# Fitting a nanobody to a mixed polar and hydrophobic site

A surface that mixes charges with hydrophobic patches poses an awkward chemical problem. Burying a charged group costs it its water, so a binder must supply polar partners in some places and hydrocarbon in others, often a residue or two apart. The target here, a flavin reductase-like domain-containing protein from Flavobacteriaceae, presented such a surface: a helical stretch carrying H59, D60, L63 and A64, loops carrying K54, N55 and K66, and a strand carrying V124 and E126.

Target sequence: MCITQEQFKEGMQQLAAAVTIIATAHNGQRSGLTATAVCSVSDSPPTLLVCVNKNAFAHDQILAAKRFSVNVLSKRQVEVSNAFAGRYEDPSEKFKTGDWQDNAQGIPVLQGALVQWSCALTQVVEQGSHSVFFGQVEAVAMADDAPLLYGQKSYKTLSAL

Starting nanobody (VHH): DVQLQESGGGLVQAGGSLRLSCAASGSGLNIVYMGWWRQAPGKEREFVARINRSGEGKLADSVKGRFTISIDSAENTLALQMNRLKPEDTAVYYCFAVDNVAYWGQGTQVTVSS

All structures and binding effects were computed with a model, and none was measured. Residues are numbered sequentially along each chain, without an antibody numbering scheme. Each mutant was made from, and compared with, the best design at that point, called the parent.

## CDR1 and CDR2 beside the target helix

The substitution K58→H changed a CDR2 lysine that formed a salt bridge with target D60. Applied to the starting nanobody, it was predicted to yield a much looser binder. The model could not place the mutant with confidence, so no new contacts could be read. Histidine is shorter than lysine and mostly neutral, and losing the ion pair may have mattered in this background.

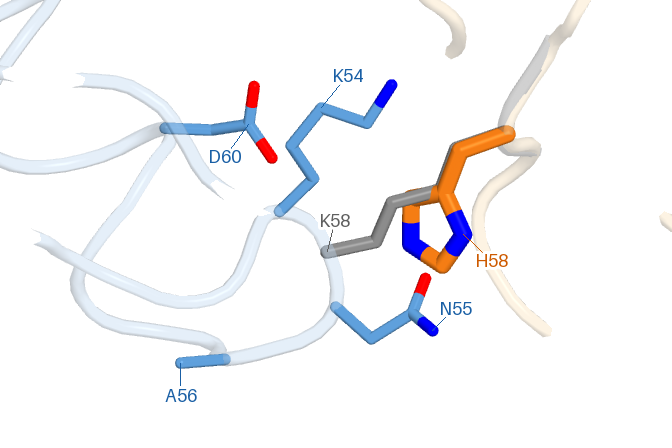
Binder K58→H laid onto the parent's pose near target K54, N55, A56 and D60, with the old side chain gray, the new one orange and target residues blue. Dashes in these pictures mark polar contacts in a single prediction; the text goes by what most predictions agree on, which may be fewer bonds.

Y33→R/R50→W altered two neighbors at the interface. In CDR1, Y33 lay against target K54, H59 and E126 and hydrogen-bonded to S131. In CDR2, R50 formed a salt bridge with target D60 and hydrogen-bonded to H59 and the backbone of K54. Predicted target engagement fell far below the parent's, and no reliable pose emerged. Tryptophan cannot reproduce arginine's charge, nor arginine a tyrosine's ring, but the damage could not be divided between the two substitutions.

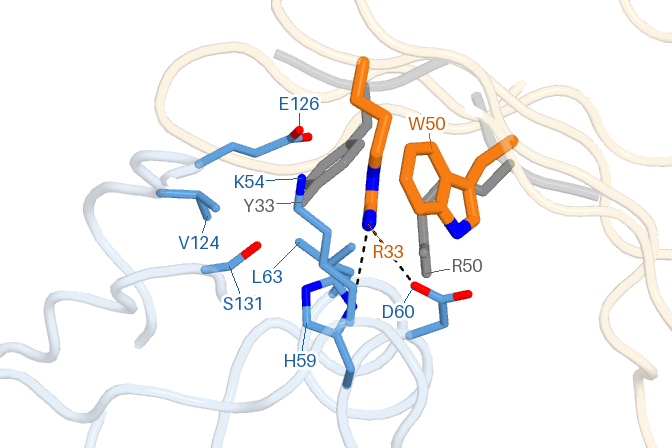
Binder Y33→R/R50→W with target K54, H59, D60, L63, V124, E126 and S131.

## CDR3 and the CDR2 contacts around the helix and strand

V101→T replaced a CDR3 valine that only grazed target L121. Predicted binding went up, and this mutant became the parent. T101 made slight contact with target K66, while binder A102, already hydrogen-bonded to K66 through its backbone, now also rested against it. Threonine keeps valine's branched shape but trades a methyl for a hydroxyl. The loop may have settled a little differently, although such light contacts explained little.

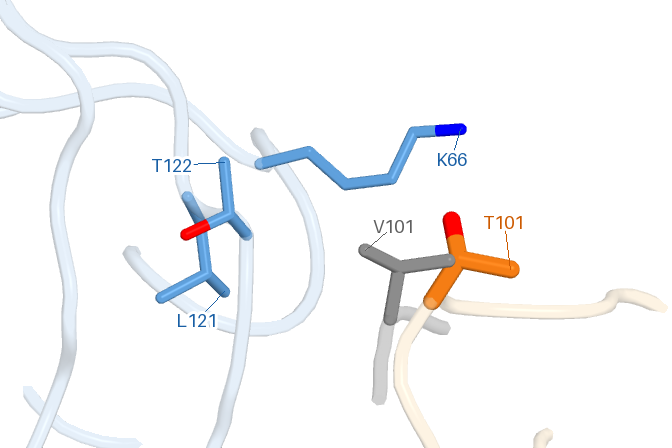
Binder V101→T with target K66, L121 and T122.

K58→H/D99→H again replaced the lysine paired with target D60, this time along with a CDR3 aspartate that had no persistent target contact. The pair was predicted to yield a tighter binder, and both substitutions were carried forward. H58 lay against target N55 and hydrogen-bonded to it, H99 stayed clear of the target, and binder A102 lost its packing against K66.

K58→H had thus appeared in two mutants with opposite outcomes. Here it was accompanied by both H99 and the inherited T101. Removing the charge on D99 might have offset the loss of the lysine's charge, but D99→H was never tried alone, so neither substitution could take the credit.

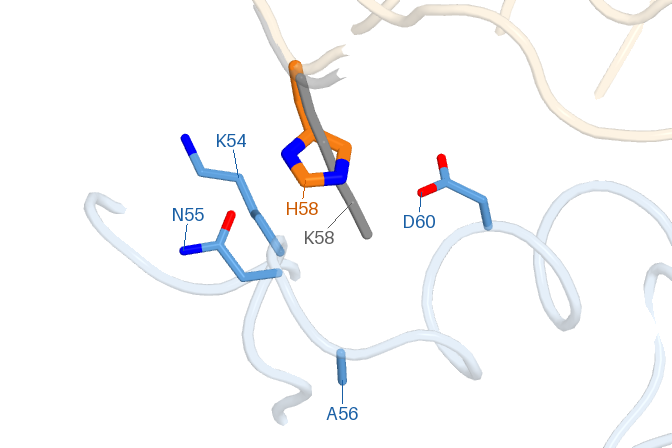
Binder K58→H with target K54, N55, A56 and D60.

V98→G removed a CDR3 side chain that nestled against target L63 and V124. The modelled effect on engagement was a steep drop, with no dependable pose, and the parent was retained. Valine probably served as a hydrophobic link between the target's helix and strand. Glycine would leave that space empty and make the loop more flexible.

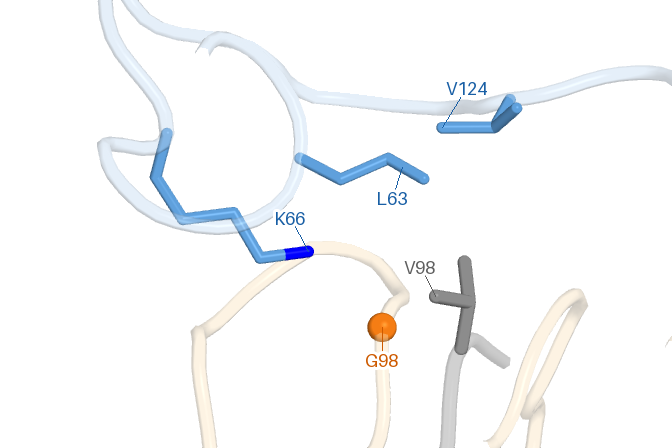
Binder V98→G with target L63, K66 and V124.

N52→A shortened a CDR2 asparagine that sat against target E126 and hydrogen-bonded to it. Predicted binding went down. A52 only brushed E126, while binder V32 and Y33 gained contact with target V124. The added packing apparently did not make up for depriving the carboxylate of a hydrogen-bond donor.

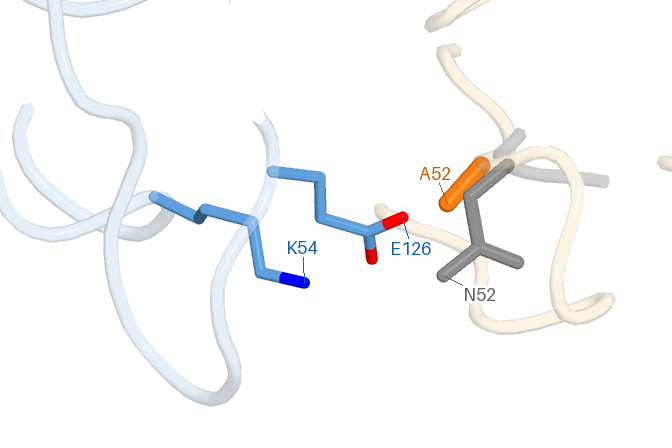
Binder N52→A with target K54 and E126.

## The CDR3 edge at target L63, A64 and K66

V32→I/A102→V enlarged two side chains. V32, in CDR1, made marginal contact with target V124 and E126, and A102, in CDR3, made its backbone hydrogen bond to target K66. The mutant was predicted to bind about as well as the parent and was not adopted. I32 remained peripheral, while V102 kept the hydrogen bond and reached target L63. Either that contact was worth little or the other substitution offset it.

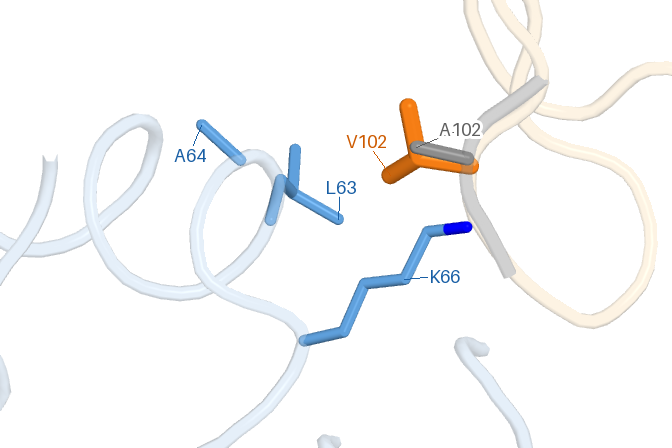
Binder A102→V with target L63, A64 and K66.

A102→I put a larger side chain on the same alanine, whose only steady contact was the backbone bond to target K66. Computed engagement improved, making this mutant the parent. I102 fitted against target L63, A64 and K66, although the backbone hydrogen bond was no longer seen. One carbon longer than valine, isoleucine probably covered more of the helix's nonpolar face and the hydrocarbon stem of the lysine, enough to outweigh the missing bond.

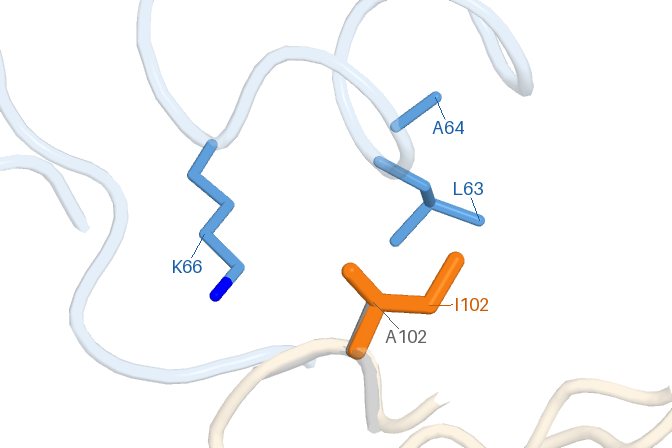
Binder A102→I with target L63, A64 and K66.

T101→D introduced a negative charge where the threonine lightly touched target K66. Predicted binding went down sharply. D101 did form a salt bridge with K66, but binder I102 lost its contact with target A64. An exposed ion pair often gains little, because both partners are already well hydrated, and this one may have drawn the loop away from a better packing arrangement.

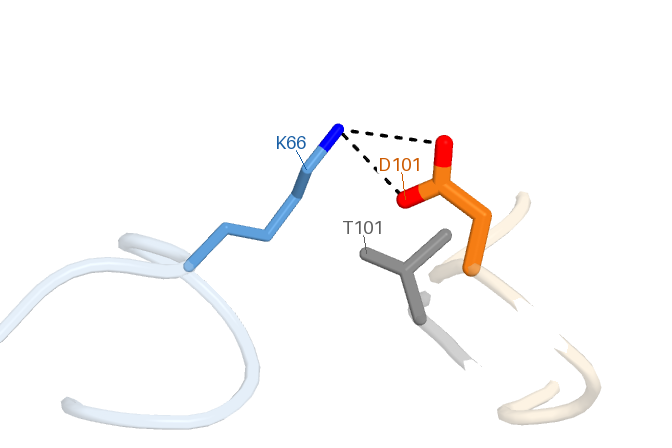
Binder T101→D with target K66.

## CDR2's polar contacts and the CDR3 loop

R50→G removed the arginine that lay along target K54, H59 and D60, hydrogen-bonding to the K54 backbone and H59 and pairing with the D60 carboxylate. It was predicted to yield a far looser binder, for which the model found no convincing placement. This single substitution isolated the importance of R50, presumably because charge, hydrogen bonding and packing all disappeared together.

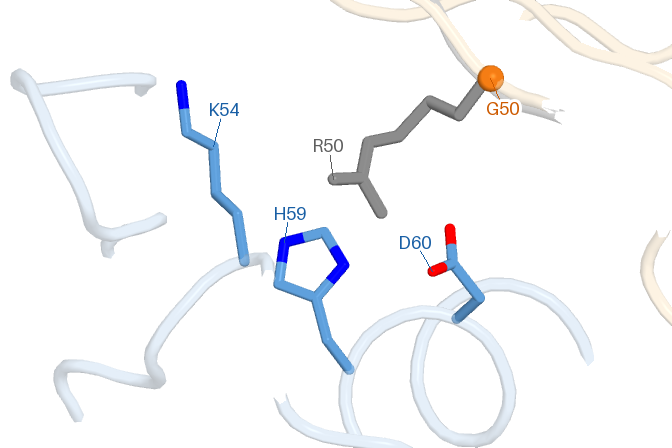
Binder R50→G laid onto the parent's pose near target K54, H59 and D60.

N52→S/T101→K changed the asparagine that touched and hydrogen-bonded to target E126, together with the threonine beside target K66. Expected engagement was greatly reduced. S52 kept a hydrogen bond to E126 but lost the packing, K101 found no lasting partner, and binder I102 again parted from target A64. Serine's smaller size or repulsion between binder K101 and target K66 could have contributed, and this mutant could not separate them.

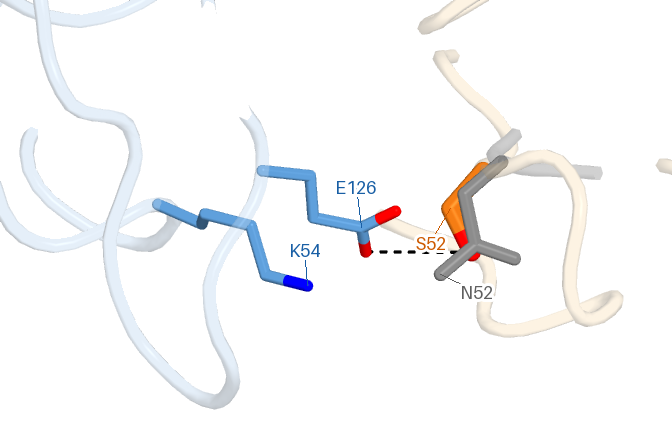
Binder N52→S with target K54 and E126.

T101→V restored the original valine in place of the threonine that skimmed target K66. Predicted binding stayed about level, so the parent kept T101. V101 rested against target L121 and T122, and binder N100 gained a backbone-to-backbone hydrogen bond with target V124. Threonine's earlier advantage was not evident alongside H58, H99 and I102. In this background, either small, neutral, branched residue seemed to serve.

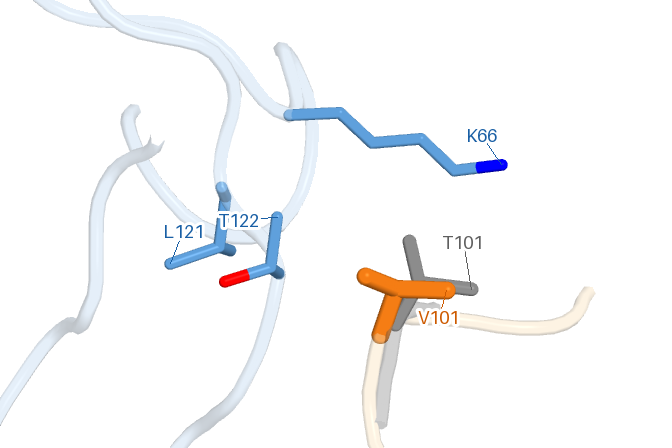
Binder T101→V with target K66, L121 and T122.

N52→H placed a ring where the asparagine met and hydrogen-bonded to target E126. The prediction was a much looser binder with no well-defined pose. Histidine can donate a hydrogen bond, but it is bulkier and presents its donors differently. Taken with the alanine result, this suggested that position 52 needed a donor of suitable size and geometry.

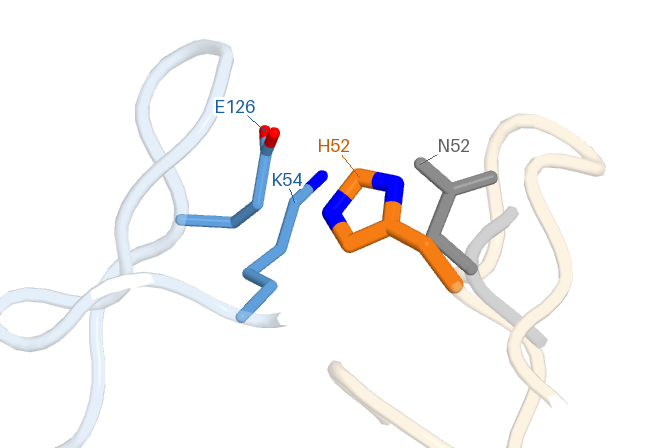
Binder N52→H with target K54 and E126.

R50→E reversed the charge of the residue that paired with target D60 and bonded to target H59 and the K54 backbone. Modelled engagement fell far below the parent's, and the pose was uncertain. Glutamate would bring a negative charge toward D60 and could not act as a donor in arginine's place.

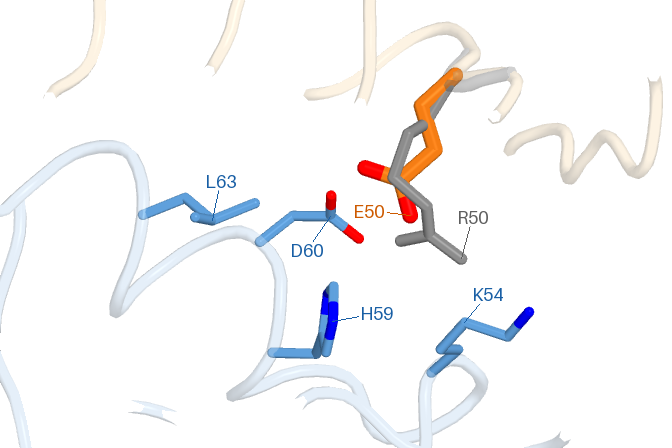
Binder R50→E laid onto the parent's pose near target K54, H59, D60 and L63.

R50→K/I102→L made two conservative substitutions, at the arginine engaging target K54, H59 and D60 and at the isoleucine covering target L63, A64 and K66. Predicted binding dropped heavily, and the mutant could not be positioned reliably. Lysine keeps the charge but lacks the flat guanidinium group that can bond to several partners at once, while leucine branches at a different carbon. The first explanation fitted the other R50 mutants, but a cost from leucine could not be excluded.

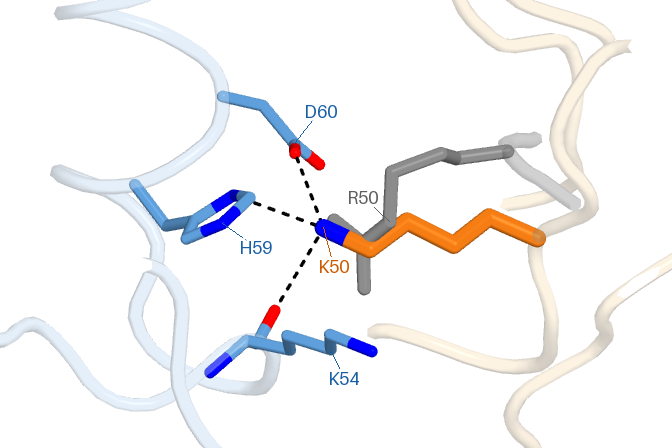
Binder R50→K with target K54, H59 and D60.

## What the target wants from a binder

The best design carried K58→H/D99→H/V101→T/A102→I. It was predicted to bind far better than the starting nanobody, with a confidently modelled interface.

Final sequence: DVQLQESGGGLVQAGGSLRLSCAASGSGLNIVYMGWWRQAPGKEREFVARINRSGEGHLADSVKGRFTISIDSAENTLALQMNRLKPEDTAVYYCFAVHNTIYWGQGTQVTVSS

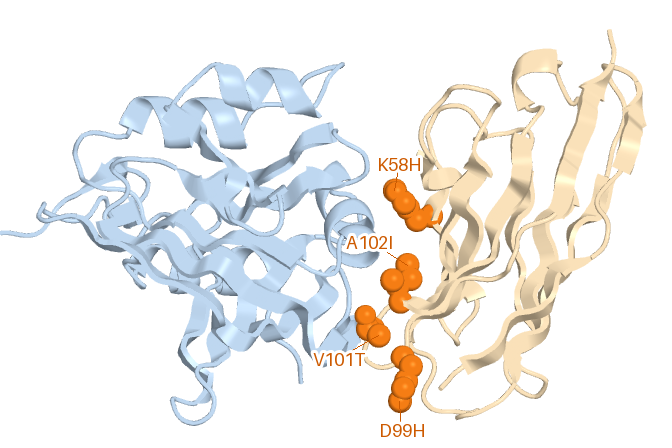
The final complex, with the target pale blue, the binder pale orange and side chains that differ from the start shown as orange spheres.

The predictions favored a polar center with closely fitted hydrophobic contacts beside it. On the binder, that meant arginine at 50 for target D60, H59 and the K54 backbone, and asparagine at 52 for target E126. In CDR3, they favored valine at 98 against target L63 and V124, and isoleucine at 102 across target L63, A64 and K66. Position 101 suited a small neutral residue, either threonine or valine. Histidine at 58, bonded to target N55, was favored only in the company of H99 and T101.

Other binder residues supported the modelled interface without being tested individually. Y33 lay against target K54, H59 and E126 and bonded to S131, and E56 paired with target K54 despite sitting near the like-charged E126. From the framework, W37 met target H26, D60 and A64, F47 met D60, and E44 met N27.

The predictions argued against replacing binder R50, stripping the side chain from V98, or making N52 smaller or bulkier. They also disfavored charge at 101, clearly for aspartate and tentatively for lysine, even where it created a new salt bridge.